Mutating a minibinder against an Acinetobacter HD domain-containing protein

The target is an HD domain-containing protein from Acinetobacter.

Target sequence: MNMQQFEQCRKLIQSILENYRDIIGKDFVGYQNHCIRMAGCCLALLSQQENTIDVDVIEKIAIAAAFHDIGIWTANTIDYLEPSIPPMMAYLSVQDKAHWSDEIRVMILEHHKITTTQYPQYPLVEIFRKADLADFSLGLVRSGVPKQTIKYLKQHFPNAGFHQRLVELTLKNLPKSPLNPLPMMKW

Starting binder sequence: GALKYWLVQVVLTLVVAAAVYYERREENGGEPVIKTPADAFVAKHISKETLRELVRLLKRLMQ

In silico complex, binder last:
Amino acid sequence: MNMQQFEQCRKLIQSILENYRDIIGKDFVGYQNHCIRMAGCCLALLSQQENTIDVDVIEKIAIAAAFHDIGIWTANTIDYLEPSIPPMMAYLSVQDKAHWSDEIRVMILEHHKITTTQYPQYPLVEIFRKADLADFSLGLVRSGVPKQTIKYLKQHFPNAGFHQRLVELTLKNLPKSPLNPLPMMKW
Amino acid sequence: GALKYWLVQVVLTLVVAAAVYYERREENGGEPVIKTPADAFVAKHISKETLRELVRLLKRLMQ
């Protein structure tokens, strides 16, 4: 993973999420650290594929990462995939980057798919899914992310209660939906 | 099918809950940290060996 590219990605994530500090509240550090770790996993996977990582790819990863779970707080729901899209679309419009909206929308909507995605026109979609699963599983399912990358990210960007918050939301949803306790998951 | 999808959700939740518990325990010098009912359940029922078995199962189910 190139550290200058990671710093660019991290800074953009932090800049976006600062606008949501009050809405995210006590979960802010946990969510921000998750987004940064997940973005680091994306960059590590891209480096293995010998892809040229241009500035647009770094920016798309940062935007997708910052918004991908934001619906937990902006819509107060564990079924947050669709609710995460409107804030992302508004951001792209303000930045005059609406032409990225189709790709970033798919990155967000598919990131909890359990099986491999098939979007050859959007190669970041599968990268993003793998990266989120690696962080979501606390590195126990790495999806090709190097172990040393995960160790570095966990050391510098600690969990800060993020995964515990997800467990709590799942357990609160369980009585309501016992056959689908994680409604954001897709097969 | 639907049973396999449901089982993946259950096993994944258990893996994440247990991983969170053991990470906090490690950061606390090996002493348990019980902040939630999920922590209490993991402490009582899910050893590190059981967690490793759950991870293997999860990987098989996701293939």

All structures and binding effects here are computed, and only experiments could confirm them.

Problem 1. With the starting binder as the reference, is the variant carrying p.Lys4Leu and p.Gln9Ile, both in its first helix, predicted to lose affinity?

Solution. Yes, predicted affinity is lost, and the reference stays. Binder Gln9 hydrogen-bonds to target Asn180 and the Leu182 backbone. Isoleucine has no polar group to do this and simply rests against target Leu182 and Met185, a likely cause of the loss. Binder position 4 touches target Trp187 either way.

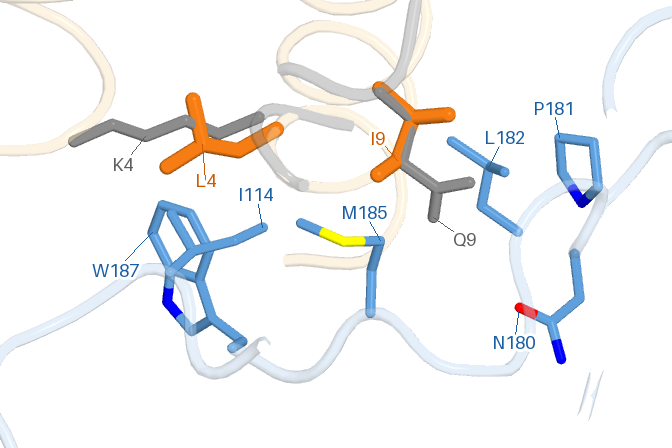
Mutations p.Gln9Ile and p.Lys4Leu, with old side chains in gray, new ones in orange, and target residues including Asn180, Leu182 and Trp187 in blue. The close-ups each come from a single predicted structure, whose polar contacts are dashed; the text goes by what most predictions agree on, which may be fewer bonds.

Problem 2. Is modelled binding diminished by p.Val15Ala and p.Val16Ile?

Solution. No, modelled binding is about the same, so the reference is kept. Binder position 15 only grazes target Leu140 before and after. Binder Ile16 keeps valine's contacts with target Phe136 and His163 but trades Val167 for Ser137. The middle of the first helix seems to tolerate these modest nonpolar changes.

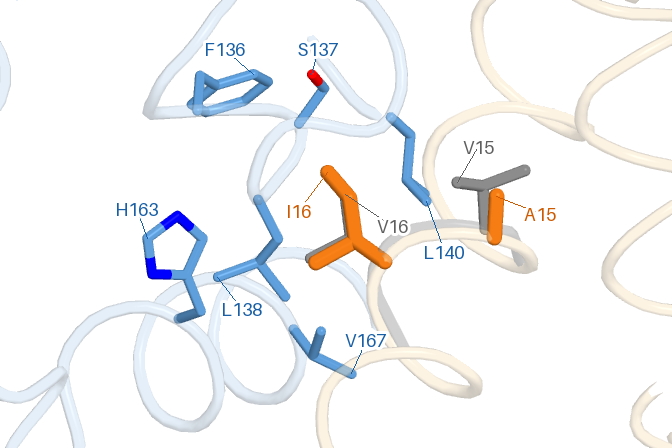
Mutations p.Val16Ile and p.Val15Ala with target Phe136, Ser137, Leu140 and His163.

Problem 3. Compared with the reference, do p.Gln9Ala, p.Glu23Gln and p.Asp39Asn improve predicted binding?

Solution. No, predicted binding declines sharply. Binder Ala9 touches target Leu182 but lacks glutamine's hydrogen bonds. At binder position 23, a salt bridge to target Lys154 becomes an ordinary hydrogen bond, while position 39, in the second helix, loses a faint contact with target Gln164. The changes at 9 and 23 are the likelier culprits.

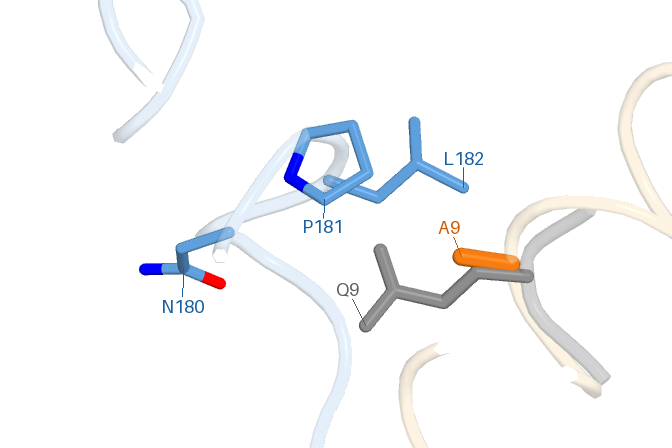
Mutation p.Gln9Ala with target Asn180, Pro181 and Leu182.

Problem 4. Does the variant with p.Glu23Ala and p.Ala38Ile lose computed affinity?

Solution. Yes, computed affinity drops. In the binder's second helix, Ile38 settles against target Val167 and Leu171, which alanine hardly reaches. Binder Ala23, however, gives up the salt bridge to target Lys154, and the added hydrophobic contact apparently cannot make up for it.

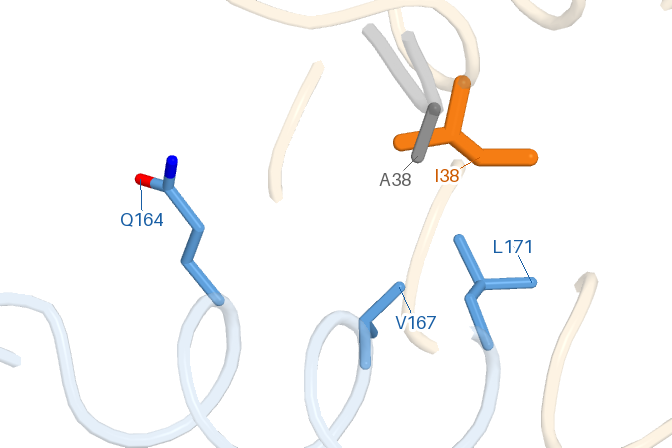
Mutation p.Ala38Ile with target Gln164, Val167 and Leu171.

Problem 5. Is predicted binding diminished by p.Ala17Ser and p.Val20Thr?

Solution. No; predicted binding is enhanced, and this variant becomes the reference. Binder Ser17 meets target Val167 as alanine does. Binder Thr20 stays against target Gln164 but leaves His163, and binder Leu51 gains contact with target Leu140. Small hydroxyl-bearing side chains may suit this partly polar surface, though the contacts offer no clear explanation.

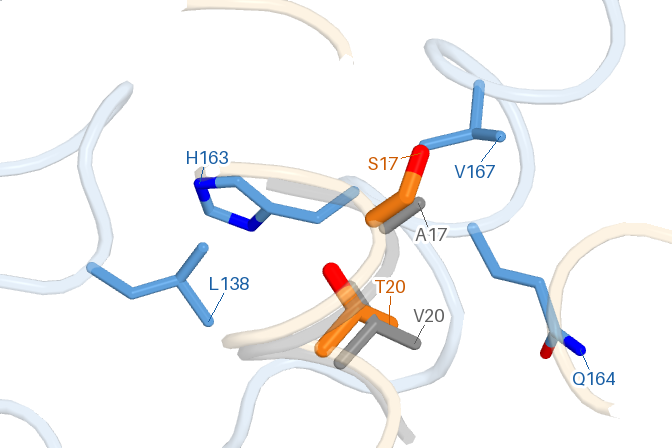
Mutations p.Val20Thr and p.Ala17Ser with target His163, Gln164 and Val167.

Problem 6. Against the new reference, do p.Tyr5Trp and p.Gln9Met improve modelled binding?

Solution. No, modelled binding declines steeply. Binder Trp5 still lies along target Met185, Lys186 and Trp187, but loses tyrosine's contact with Ile114 and its hydrogen bond to the Met185 backbone. Binder Met9 exchanges hydrogen bonding for nonpolar contact with target Ile114, Leu182 and Met185. This again suggests that the target loop around Asn180 needs a polar partner.

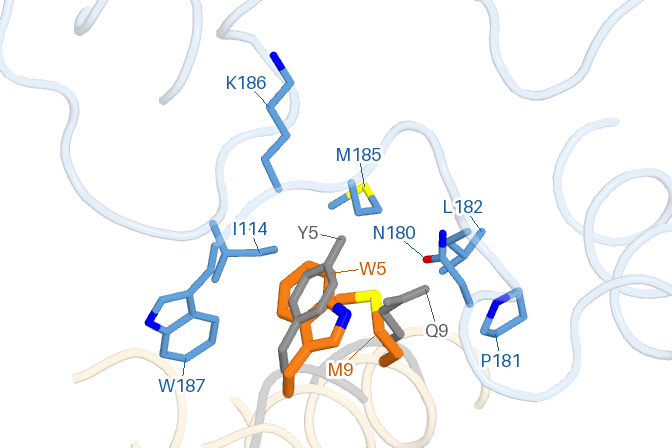
Mutations p.Tyr5Trp and p.Gln9Met with target Ile114, Asn180, Met185 and Trp187.

Problem 7. Is the variant with p.Glu23Pro and p.Arg24Pro expected to lose affinity?

Solution. Yes, a large loss is predicted. In the reference, binder Glu23 pairs with target Lys154 and hydrogen-bonds to Asn159, while binder Arg24 hydrogen-bonds to target Gln164. Neither proline keeps a lasting contact. Lacking a backbone amide hydrogen, proline may also distort the end of the first helix.

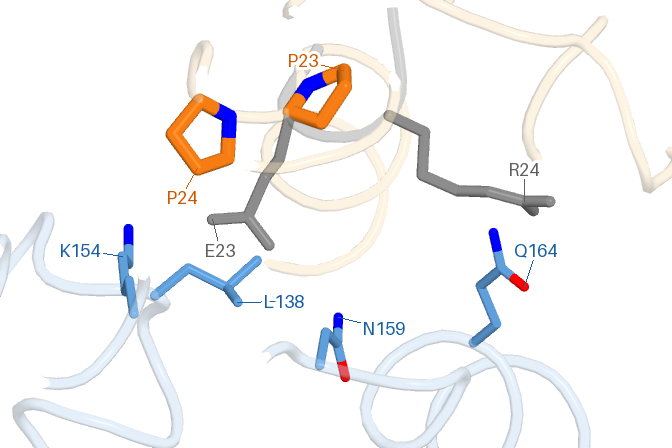
Mutations p.Glu23Pro and p.Arg24Pro with target Lys154, Asn159 and Gln164.

Problem 8. Is computed binding diminished by p.Glu23Ile, p.Arg24His and p.Leu61Tyr?

Solution. Yes, computed binding is greatly diminished. The binder cannot be placed reliably, so its new contacts are unknown. Removing the side chains that bond to target Lys154, Asn159 and Gln164 is a plausible cause. Replacing binder Leu61, which skims target Trp187 from the third helix, may also contribute.

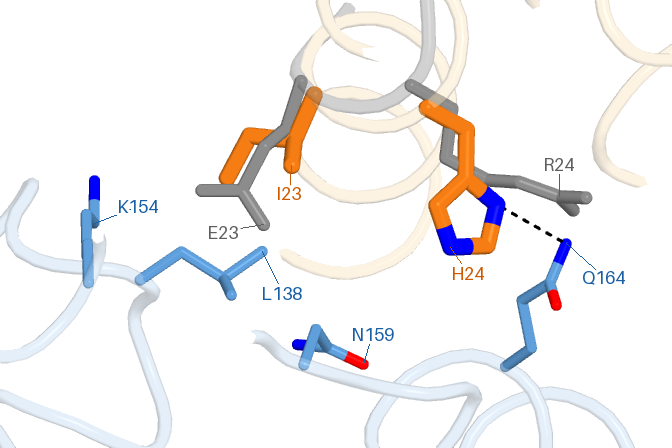
Mutations p.Glu23Ile and p.Arg24His with target Leu138, Lys154, Asn159 and Gln164.

Problem 9. Relative to the reference, is binding predicted to improve with p.Ser17Asp and p.Arg24Lys?

Solution. No, it is predicted to decline. Binder Lys24 preserves the hydrogen bond to target Gln164, but binder Asp17 puts a charge where serine meets the nonpolar target Val167, which is probably unfavorable. Contacts also shift elsewhere, with binder Lys59 leaving target Val141, so the cause is uncertain.

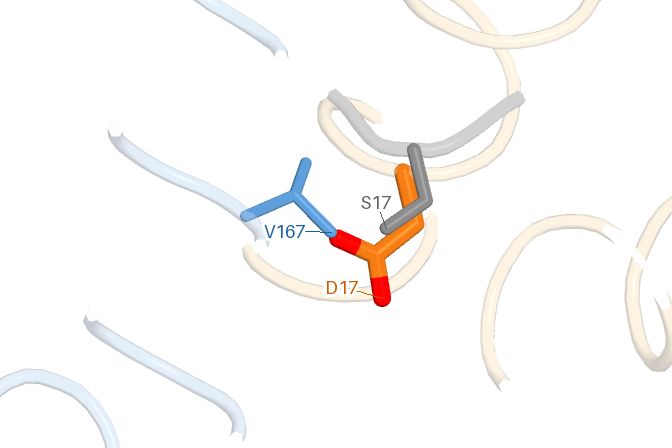
Mutation p.Ser17Asp with target Val167.

Problem 10. Does the variant with p.Gln9Tyr and p.Thr20Asn lose modelled affinity?

Solution. Yes, modelled affinity falls heavily. No trustworthy arrangement of the complex emerges in this round. Tyrosine may be too bulky to reproduce the bonds from binder Gln9 to target Asn180 and Leu182, but its effect cannot be separated from that of replacing binder Thr20 beside target Gln164.

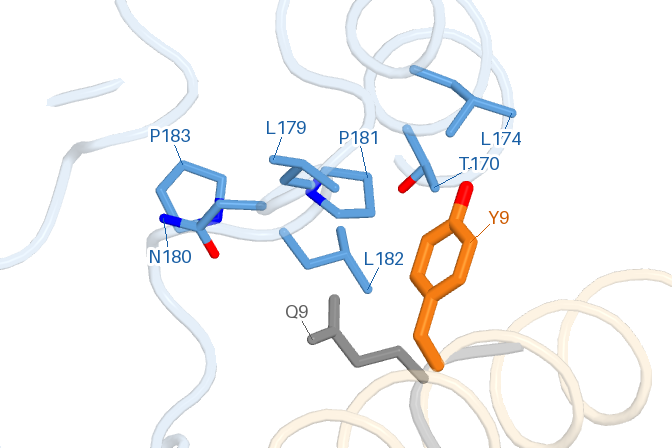
Mutation p.Gln9Tyr with target Asn180, Pro181 and Leu182.

Problem 11. Is predicted binding diminished by p.Lys4Arg, p.Gln9Lys and p.Thr13Phe?

Solution. No; predicted binding is enhanced, and all three mutations enter the reference. Binder Lys9, a hydrogen-bond donor like glutamine, retains the bonds to target Asn180 and the Leu182 backbone. Where binder Thr13 scarcely reaches the target, Phe13 covers target Val167, Thr170, Leu171 and Leu182. Binder Arg4 remains against target Trp187. Burying that largely hydrophobic patch plausibly outweighs contacts lost by binder Tyr5 and Trp6, though no mutation is tested alone.

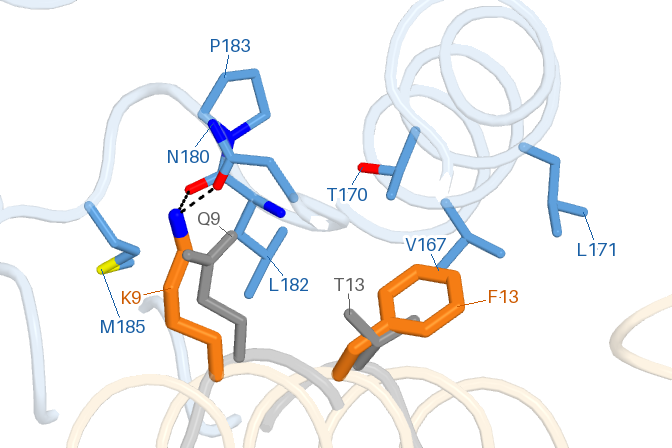
Mutations p.Gln9Lys and p.Thr13Phe with target Val167, Thr170, Leu171, Asn180 and Leu182.

Problem 12. Compared with this reference, do p.Tyr5Leu and p.Trp6Tyr improve computed binding?

Solution. Yes, computed binding improves, and both are carried forward. Binder Leu5 keeps contact with target Lys186 and Trp187, giving up Ile114 and the hydrogen bond to the Met185 backbone. Binder Tyr6 leans on target Leu179 and Pro181, replacing tryptophan's bond to the Leu179 backbone. Binder Lys9 now also touches target Pro181 and bonds to the Met185 backbone, so the loop may fit better overall.

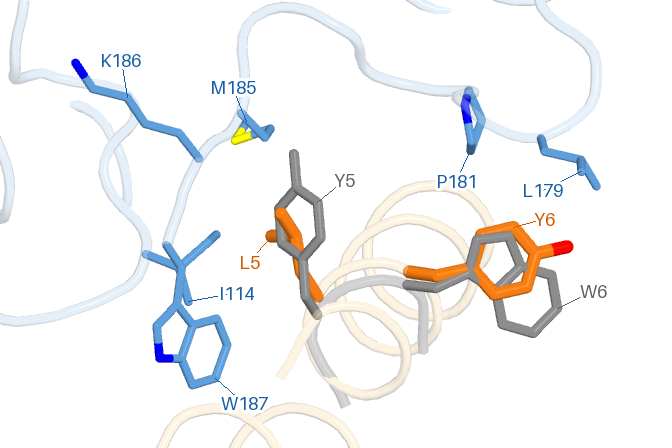
Mutations p.Tyr5Leu and p.Trp6Tyr with target Leu179, Pro181, Lys186 and Trp187.

Problem 13. Is the variant with p.Arg4Tyr and p.Leu12Pro predicted to lose affinity?

Solution. Yes, the predicted loss is large. Binder Tyr4 merely brushes target Trp187, where arginine sits closely. Binder Pro12 retains target Phe136 and Met185 but loses Leu182. Binder Leu5 also moves from target Lys186 and Trp187 to Leu179, as might happen if proline bends the first helix.

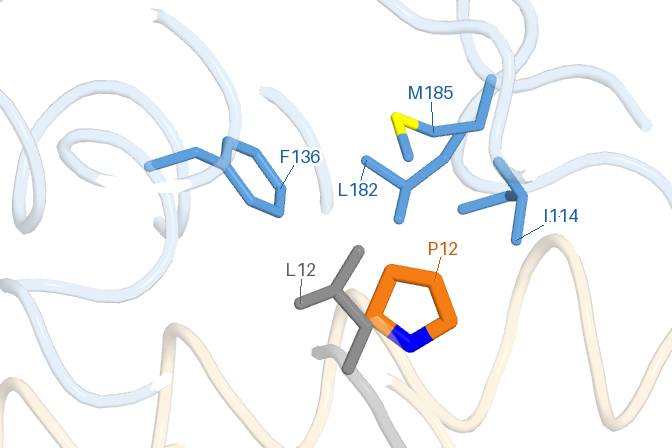
Mutation p.Leu12Pro with target Phe136, Leu182 and Met185.

Problem 14. Is modelled binding diminished by p.Arg4Asn and p.Ser17Tyr?

Solution. Yes, modelled binding is much diminished. Binder Asn4 still meets target Trp187, and binder Tyr17 engages target Val167 more than serine does, so these contacts do not explain the drop. Elsewhere, binder Glu23 loses its bond to target Asn159 and binder Thr36 leaves target Glu168, perhaps because the bulky ring shifts the binder.

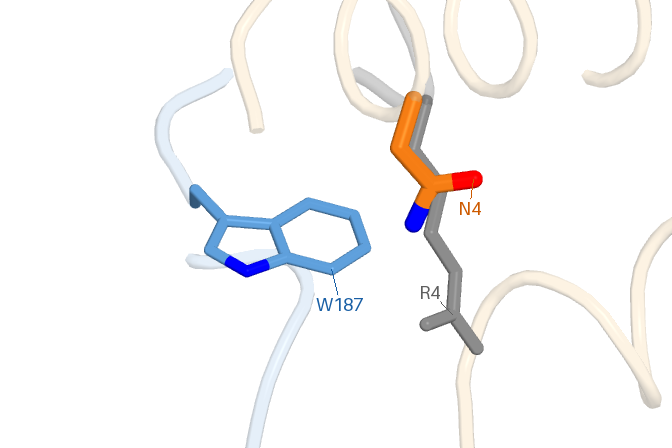
Mutation p.Arg4Asn with target Trp187.

Problem 15. Set against the reference, do p.Glu23Arg and p.Lys59Arg improve predicted binding?

Solution. No, predicted binding declines severely. Charge reversal at binder position 23 removes the salt bridge to target Lys154, possibly adding repulsion, and leaves contact with Asn159 but no hydrogen bond. Binder Arg24 also loses its bond to target Gln164. In the third helix, binder position 59 trades contact with target Val141 for a bond to the Leu140 backbone, apparently too little to compensate.

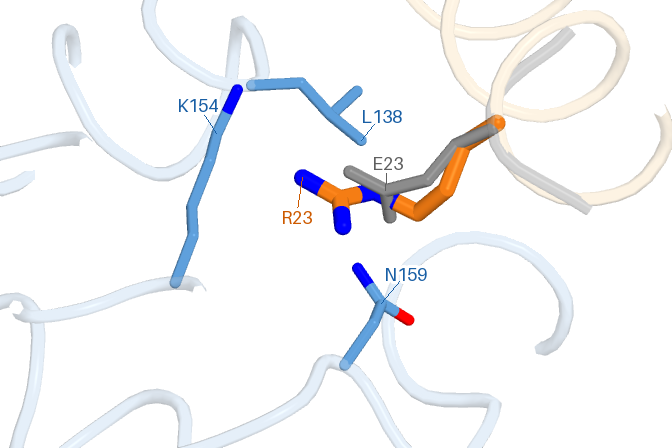
Mutation p.Glu23Arg with target Leu138, Lys154 and Asn159.

Problem 16. Does the variant with p.Arg4Phe and p.Leu5Tyr lose computed affinity?

Solution. Yes, computed affinity is lost. Both binder positions still touch target Trp187. Binder Tyr5 regains its hydrogen bond to the target Met185 backbone but lacks leucine's contact with Lys186, and binder Lys9 no longer nestles against target Leu182. Restoring a hydrogen bond seems insufficient when the surrounding fit loosens.

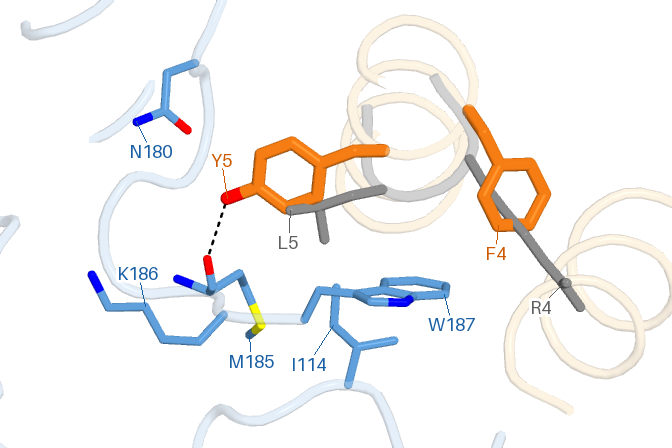
Mutations p.Leu5Tyr and p.Arg4Phe with target Met185, Lys186 and Trp187.

Problem 17. Is predicted binding diminished by p.Val15Ser and p.Ser17Asn?

Solution. Yes, predicted binding is strongly diminished. Binder position 15 stays at the fringe of target Leu140, while binder Asn17 presses a polar amide against target Val167. Nearby contacts rearrange: binder Val16 moves from target Phe136 to Ser137 and Leu138, and binder Val8 and Leu12 lose target Trp187 and Leu182, respectively. Both new residues are modest helix formers, which may add to the cost.

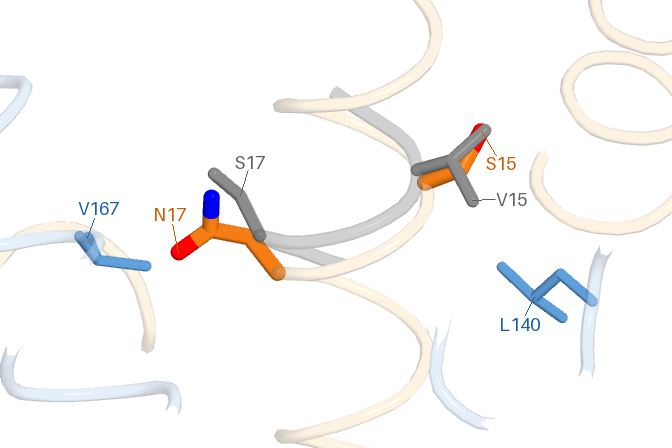
Mutations p.Ser17Asn and p.Val15Ser with target Leu140 and Val167.

The best design is the reference from round 12, predicted to bind far better than the start, with a confidently modelled interface. It carries p.Lys4Arg, p.Tyr5Leu, p.Trp6Tyr, p.Gln9Lys, p.Thr13Phe, p.Ala17Ser and p.Val20Thr.

Final binder sequence: GALRLYLVKVVLFLVVSAATYYERREENGGEPVIKTPADAFVAKHISKETLRELVRLLKRLMQ

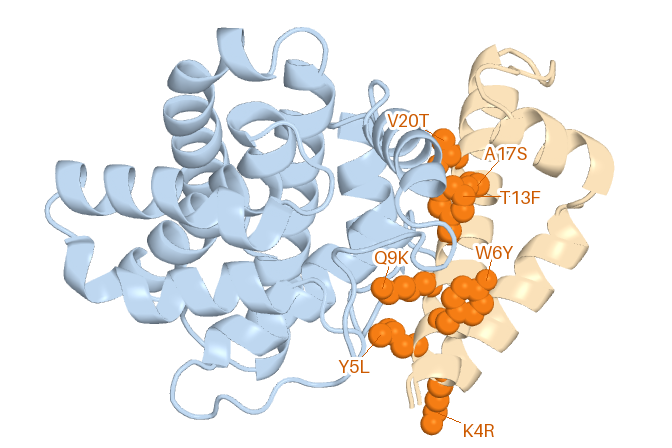
The final complex, with the target in pale blue, the binder in pale orange, and side chains that differ from the start as orange spheres.

The predictions favor an interface carried mainly by the binder's first helix, although each preference is inferred from grouped mutations. Binder position 9 does best with a flexible hydrogen-bond donor, lysine or glutamine, for target Asn180 and the nearby backbone. Position 23 favors glutamate opposite target Lys154, with binder Thr20 and Arg24 meeting target Gln164.

Between these polar anchors, the predictions favor hydrophobic side chains: binder Leu12 and Val16 against target Phe136, and binder Phe13 over target Val167 and Leu171. Near the helix's start, they favor binder Arg4 and Leu5 beside target Trp187, and binder Tyr6 beside target Leu179 and Pro181. They argue against prolines in this helix, nonpolar or aromatic residues at 9, anything larger than serine at 17, and giving up the positive charge at 4 or the negative charge at 23.